# Shaping a minibinder against YabP

The target is YabP, a sporulation protein from Eubacteriales; the sequence here may cover just one domain.

Target sequence: MDTKKHTLSMIERKRLVITGVKEVFSFDEEEIELEIFEEGYMFLQGMDLHIVKMNVDTGELVVEGLISEIAYEEITTKKKSSVFGFFNK

The site lies mostly on beta strands, where aromatic and aliphatic side chains sit beside acidic ones. A 66-residue minibinder meets it with two helices and the loop between them.

Starting binder: SERAIQQAEIAVEILRRLRGRPPQSLDRPVEKALRRIRGYREAGVPGMEDAERFAEELLAEVRAAQ

A model of the two together, with the target as the first chain:
């Protein structure tokens, strides 16, 4: 029922529970790239990041590590041509 | 090592889901996944040979569709 409802619940910048996850594009220990239903793209920056639980069918993602930045980029902004280039490194 | 196995399984699942998306702009995510899978295989995580082959095939598929 609530697979598209987006929430963030974070404990001590070390554990983040994300709901409403539509897709995970990539991850490594410093960076995770996601798409969120109705919210657009979401990017995590940090150190020693790991995915503890991933169930994109229910829309739940649990991340642990040291989280330093959480950012969103809107999909619905007109001509969002650079989204897939945002984390090209 | 159990953490590495878990992360490897998650990387494979992410890769499998990317296969179902349109191929434009998937080359970079698939390349990143392949690099991670190779690292896990070299670190001794079991079962990564098949995952690596799948990632290589998907990358070729994505590039051919460009």
């Amino acid at each position: 029922m609530d697979t598209k409802k987006h929430t963030l619940s974070m404990i001590e910048r070390k554990r983040l529970v994300i709901t409403g996850v539509k897709e995970v594009f990539s991850f490594d220990e410093e960076e995770i790239e996601l798409e969120i239903f109705e919210e657009g793209y979401m990017f995590l920056q940090g150190m020693d990041l790991h995915i503890v639980k991933m169930n994109v069918d229910t829309g739940e993602l649990v991340v642990e590590g040291l989280i330093s930045e959480i950012a969103y980029e809107e999909i619905t902004t007109k001509k969002k041509s650079s989204v897939f280039g945002f984390f090209n490194k | 090592s159990e953490r590495a196995i878990q992360q490897a399984e998650i990387a494979v699942e992410i890769l499998r889901r990317l296969r179902g998306r349109p191929p434009q702009s998937l080359d970079r995510p698939v390349e990143k996944a392949l690099r991670r899978i190779r690292g896990y295989r070299e670190a001794g995580v079991p079962g990564m040979e098949d995952a690596e082959r799948f990632a290589e095939e998907l990358l070729a598929e994505v590039r051919a569709a460009q």

The binder's first helix lies across target F27, I51 and M54, while its loop and second helix reach target E23, F25 and D28. Each design below modifies the current lead, the best binder so far, and is compared with it. All structures and effects on binding are computed rather than measured, and they may be mistaken.

## 1. Positions 11 and 14

Changing A to I at position 11 and I to P at position 14 is predicted to be severely damaging. Both original residues touch target F27 from the first helix, and I14 also reaches target V24 and M54. The variant has no reliable pose. Proline probably disrupts the helix, though the two changes are not separated here.

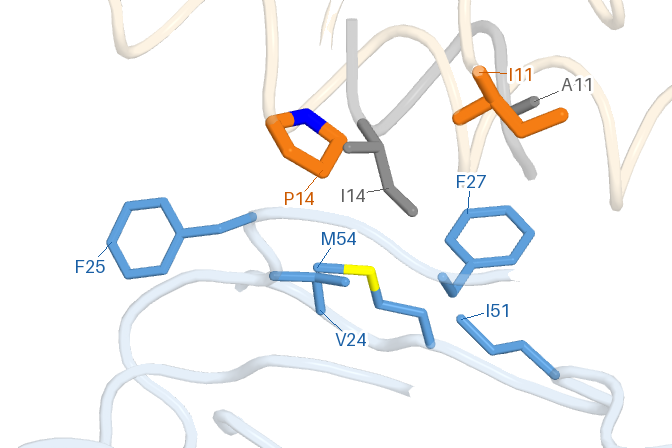
I to P at 14 and A to I at 11 near target V24, F27 and M54, with old side chains gray, new ones orange and target residues blue. Each close-up shows one of several predicted models, with close polar atoms joined by dashes; some don't hold up in repeat predictions, and the text doesn't count them.

## 2. Positions 13 and 36

With E to I at position 13 and R to H at position 36, the predicted effect is neutral. Isoleucine rests on target M54 as glutamate did. Histidine keeps the contact with target F27, adds a hydrogen bond to its backbone and touches target D28. The extra contacts bring no clear gain, so the starting binder stays.

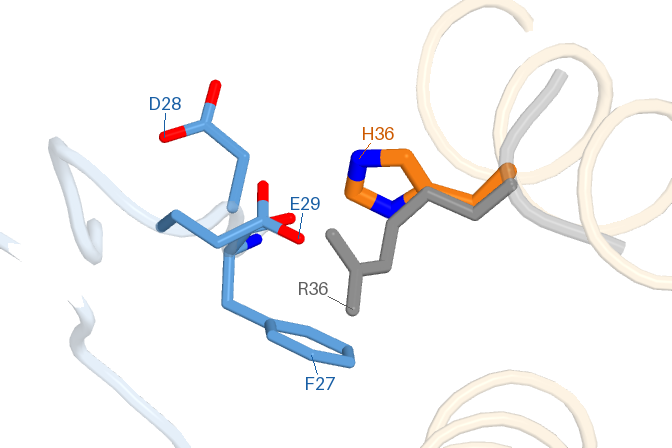
R to H at 36, beside target F27, D28 and E29.

## 3. Positions 14 and 28

I to L at position 14, paired with R to N at position 28, is expected to hurt. No dependable pose emerges. Binder R28 has no stable target contact at this stage, so suspicion falls on position 14. Leucine branches differently from isoleucine and may fit less well among target V24, F27 and M54.

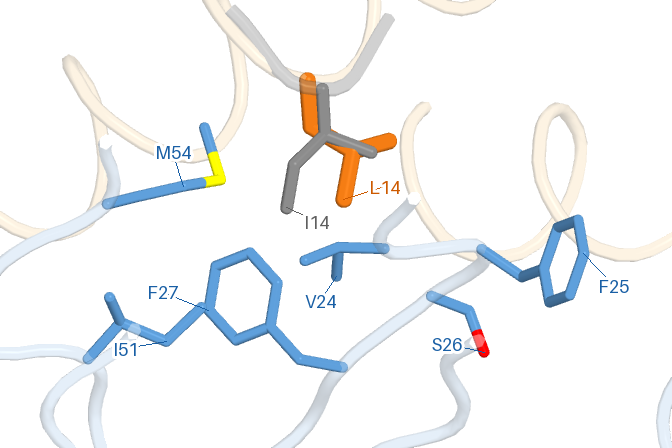
I to L at 14, among target V24, F27, I51 and M54.

## 4. Positions 7 and 10

After Q to I at position 7 and I to Q at position 10, computed binding goes down sharply. In the current lead, Q7 hydrogen-bonds to the backbone of target I51, and I10 nestles against target F27, I51 and M54. The variant cannot be placed with confidence. Losing a hydrogen-bonding side chain and making a hydrophobic contact polar could both be costly.

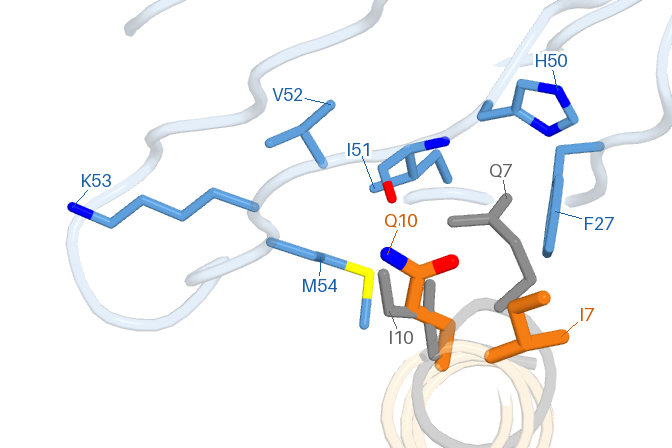
Q to I at 7 and I to Q at 10, overlaid on the earlier pose near target F27, H50, I51 and M54.

## 5. Positions 21 and 36

Changing R to Y at position 21 and R to Q at position 36 is predicted to be advantageous. In the loop, tyrosine gives up salt bridges to target E23 and E35 but hydrogen-bonds to E23 and lies against target F25, a natural partner for an aromatic ring. Glutamine still touches target F27 and adds a hydrogen bond to its backbone. Binder S25 and P29 also gain contacts with target V83 and F84, respectively. Either change could be responsible, and both enter the current lead.

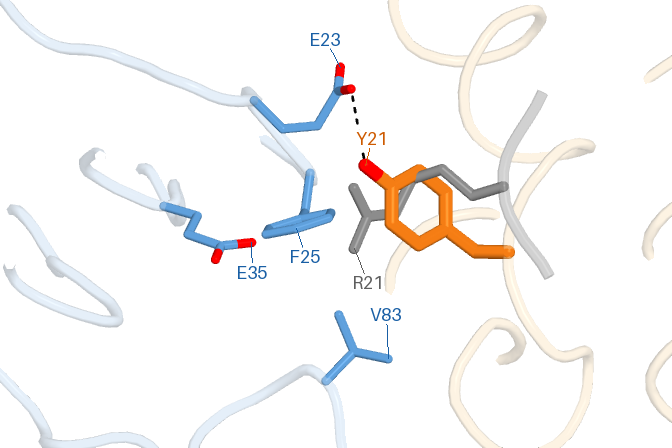
R to Y at 21, with target E23, F25, E35 and V83.

## 6. Position 7

On its own, Q to H at position 7 is predicted to be strongly deleterious. Histidine touches target H50 and V52 but lacks glutamine's hydrogen bond to the target I51 backbone. The binder shifts, its I10 leaving target F27 and its R3 leaving target H50. That bond probably helps keep the first helix in register.

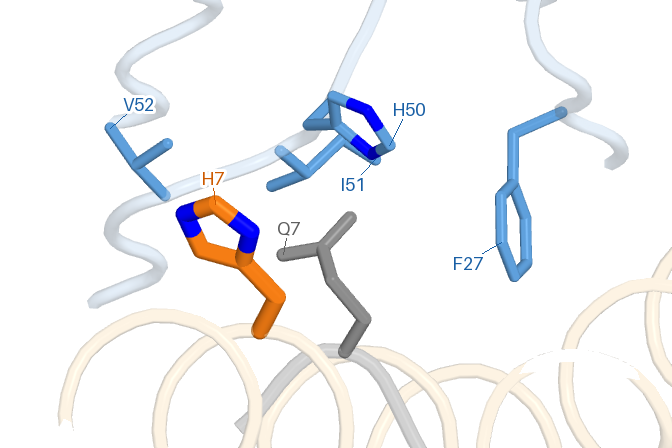
Q to H at 7, near target H50, I51 and V52.

## 7. Positions 21 and 32

A design with Y to W at position 21 and K to L at position 32 is predicted to bind far more weakly. Tryptophan lacks the hydroxyl that tyrosine offers target E23, and leucine cannot replace lysine's salt bridges to target D28 and E31. Either loss might matter, but there is no trustworthy pose to inspect.

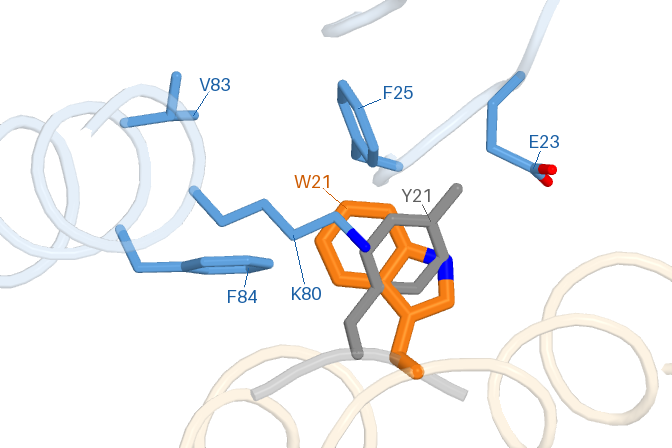
Y to W at 21, beside target E23, F25, V83 and F84.

## 8. Position 14

I to P at position 14, now alone, sends computed binding steeply down. The variant has no convincing placement, so proline is enough to do this without the other change from design 1. It removes the isoleucine that spans target V24, F27 and M54, and it lacks the backbone NH that a helix uses for hydrogen bonding.

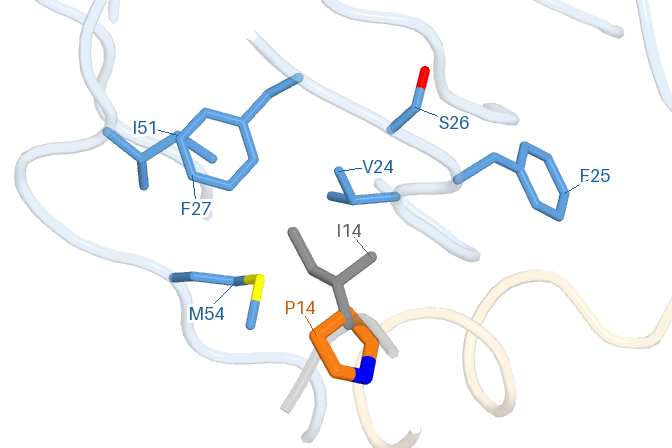
I to P at 14, overlaid on the earlier pose near target V24, F27 and M54.

## 9. Positions 28 and 35

Together, R to E at position 28 and R to F at position 35 are expected to hurt badly. In the current lead, R28 now forms salt bridges with target E31 and E33, while R35 has no regular partner on the target. The new pose is uncertain, but repulsion between the incoming glutamate and those acids is a plausible cause.

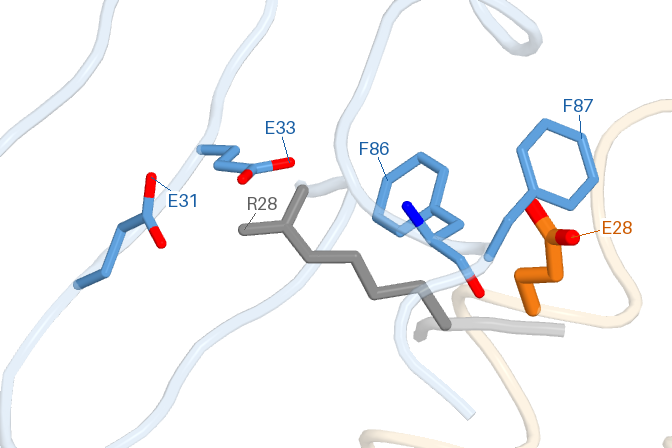
R to E at 28, near target E31 and E33.

## 10. Positions 11 and 29

With A to L at position 11 and P to R at position 29, computed binding goes up. Leucine offers target F27 more hydrophobic surface than alanine. Arginine trades proline's contact with target F84 for one with target F25, plus a salt bridge to target E33. Both changes plausibly contribute, although binder S25 loses touch with target V83. This becomes the current lead.

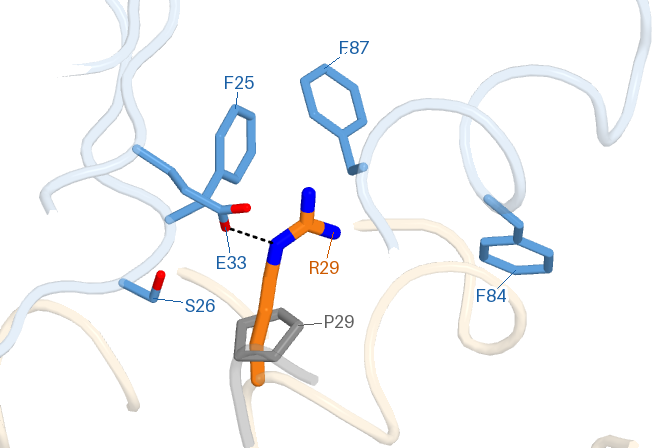
P to R at 29, with target F25, E33 and F84.

## 11. Position 7

Changing Q to M at position 7 is predicted to be damaging. Methionine lies against target F27, H50 and I51 but cannot reproduce the hydrogen bond to the I51 backbone, and binder I10 again loses target F27. As with histidine, packing seems a poor substitute for glutamine's amide.

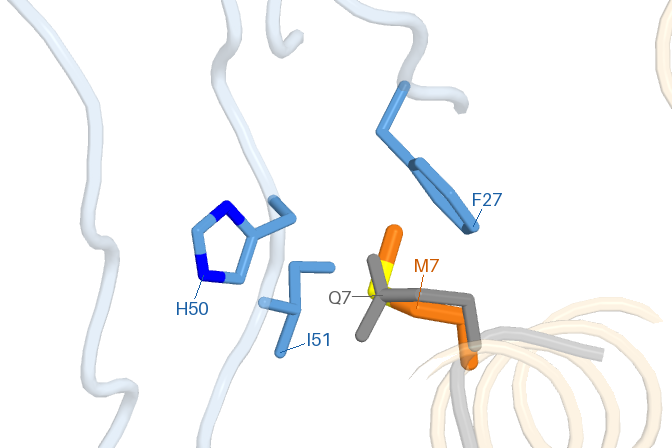
Q to M at 7, beside target F27, H50 and I51.

## 12. Positions 17 and 26

R to E at position 17, with L to K at position 26, is predicted to be highly deleterious. Binder R17 forms a salt bridge with target E23 and touches target V56, whereas glutamate only grazes E23. Binder Y21 also loses its hydrogen bond, and a new salt bridge from binder R3 to target D48 does not compensate. Position 26 has no lasting contact either way, making the charge reversal the likelier cause.

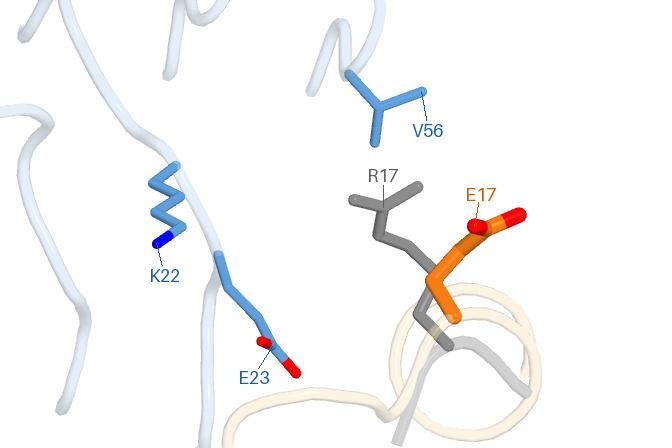
R to E at 17, near target K22, E23 and V56.

## 13. Positions 11 and 13

Following L to F at position 11 and E to G at position 13, computed binding falls a long way. The original residues touch target F27 and M54, respectively, and the variant finds no reliable pose. Phenylalanine may crowd target F27, while flexible glycine may loosen the helix.

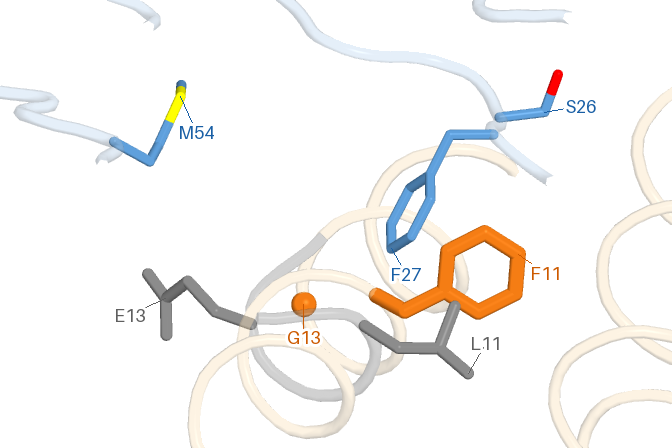
L to F at 11 and E to G at 13, with target S26, F27 and M54.

## 14. Position 17

With R to K at position 17, the binder is predicted to bind much more weakly. Lysine retains the salt bridge to target E23, yet the contact with target V56 disappears, as does the hydrogen bond from binder Y21 to target E23. Positive charge alone appears insufficient; arginine's longer reach and flat guanidinium group may organize this corner.

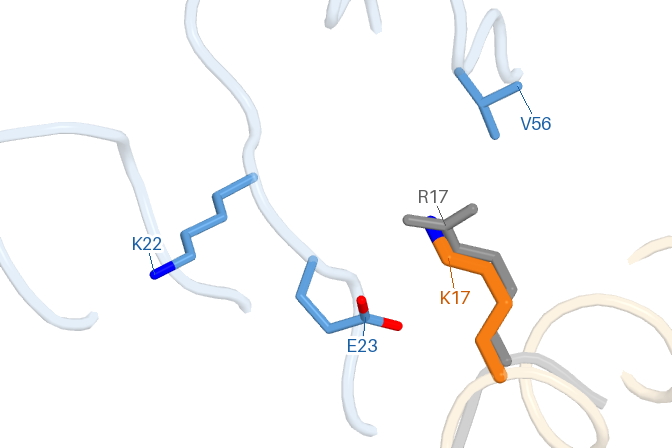
R to K at 17, beside target K22, E23 and V56.

## 15. Position 24

Q to E at position 24 is predicted to be beneficial. Neither residue holds a steady contact with the target, so the contacts do not explain the gain. A negative charge near the start of the second helix might stabilize that helix. The change joins the current lead.

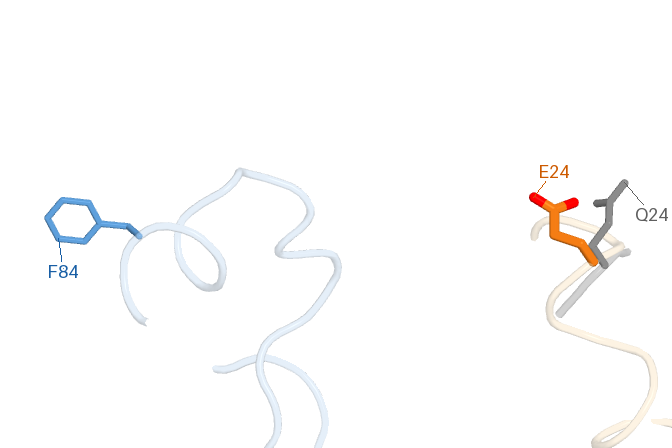
Q to E at 24, shown with target F84.

## 16. Positions 18 and 32

Combining L to V at position 18 with K to R at position 32 is expected to hurt. Arginine keeps lysine's salt bridge to target D28, adds one to target E31, and hydrogen-bonds to target S26 and the E31 backbone. Valine still touches target F25, but it is shorter than leucine and less suited to a helix, which may outweigh those additions.

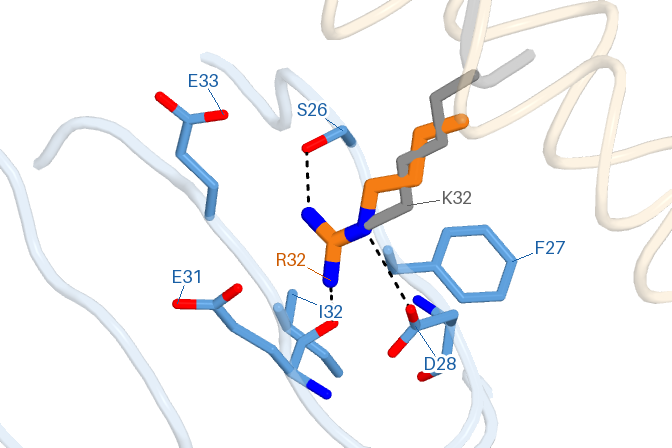
K to R at 32, among target S26, F27, D28 and E31.

## 17. Positions 16 and 25

A design with R to E at position 16 and S to V at position 25 is predicted to bind more tightly. Neither position consistently touches the target before or after, though binder L18 gains a contact with target E23. The effect may be indirect, and its source is unclear. Both changes are carried forward.

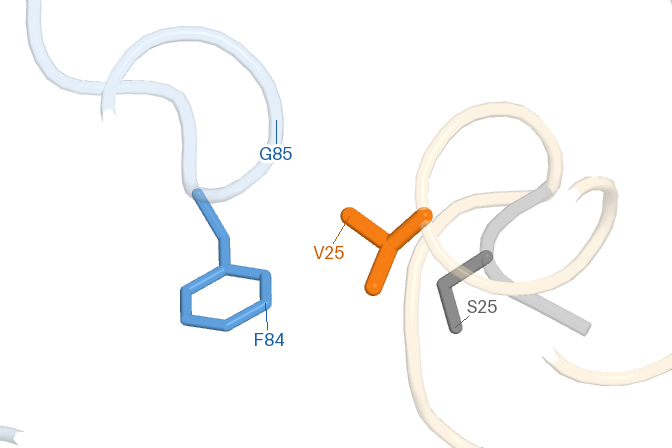
S to V at 25, shown with target F84 and G85.

## 18. Positions 27 and 32

D to E at position 27 plus K to R at position 32 is predicted to be tolerated, with no clear gain. Position 27 remains without a stable target contact. Arginine again reaches target E31, but binder Q36 loses its hydrogen bond to the target F27 backbone and binder R17 packs less against target E23. Gains and losses may cancel, and the current lead stays.

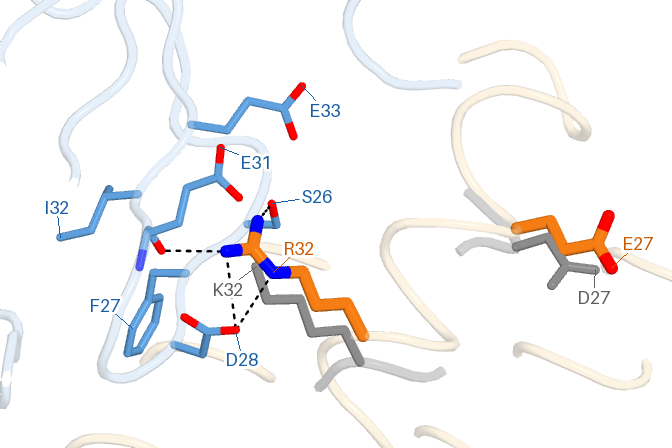
K to R at 32 and D to E at 27, with target S26, D28 and E31.

## The final design

Design 17 is the best overall and is predicted to bind far more tightly than the starting binder. It accumulates L11, E16, Y21, E24, V25, R29 and Q36.

Final binder: SERAIQQAEILVEILERLRGYPPEVLDRRVEKALRQIRGYREAGVPGMEDAERFAEELLAEVRAAQ

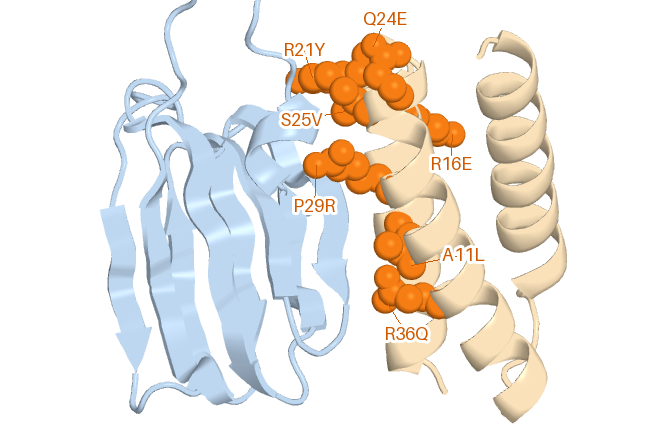
The final complex, with the target pale blue, the binder pale orange and side chains that differ from the start as orange spheres.

## What YabP wants from a binder

The predictions favor an intact first helix with aliphatic side chains at positions 10, 11 and 14, covering target F27 and its neighbors V24, I51 and M54. Beside this patch, they favor glutamine at position 7, which hydrogen-bonds to the target I51 backbone. Around target E23 and F25, the preferred combination is binder R17, L18 and Y21.

On the second helix, the predictions favor positive side chains at positions 28, 29 and 32, facing target E33 and D28, with binder Q36 bonding to the target F27 backbone. Several of these preferences come from paired changes, so their individual weight is uncertain. Positions without direct contacts, such as 24, can also improve computed binding.

The clearest things to avoid are proline at position 14 and replacement of binder Q7 or R17, even with lysine at 17. Paired changes also argue against a polar residue at position 10 and acidic residues facing the target's acids. Added contacts alone do not guarantee tighter predicted binding.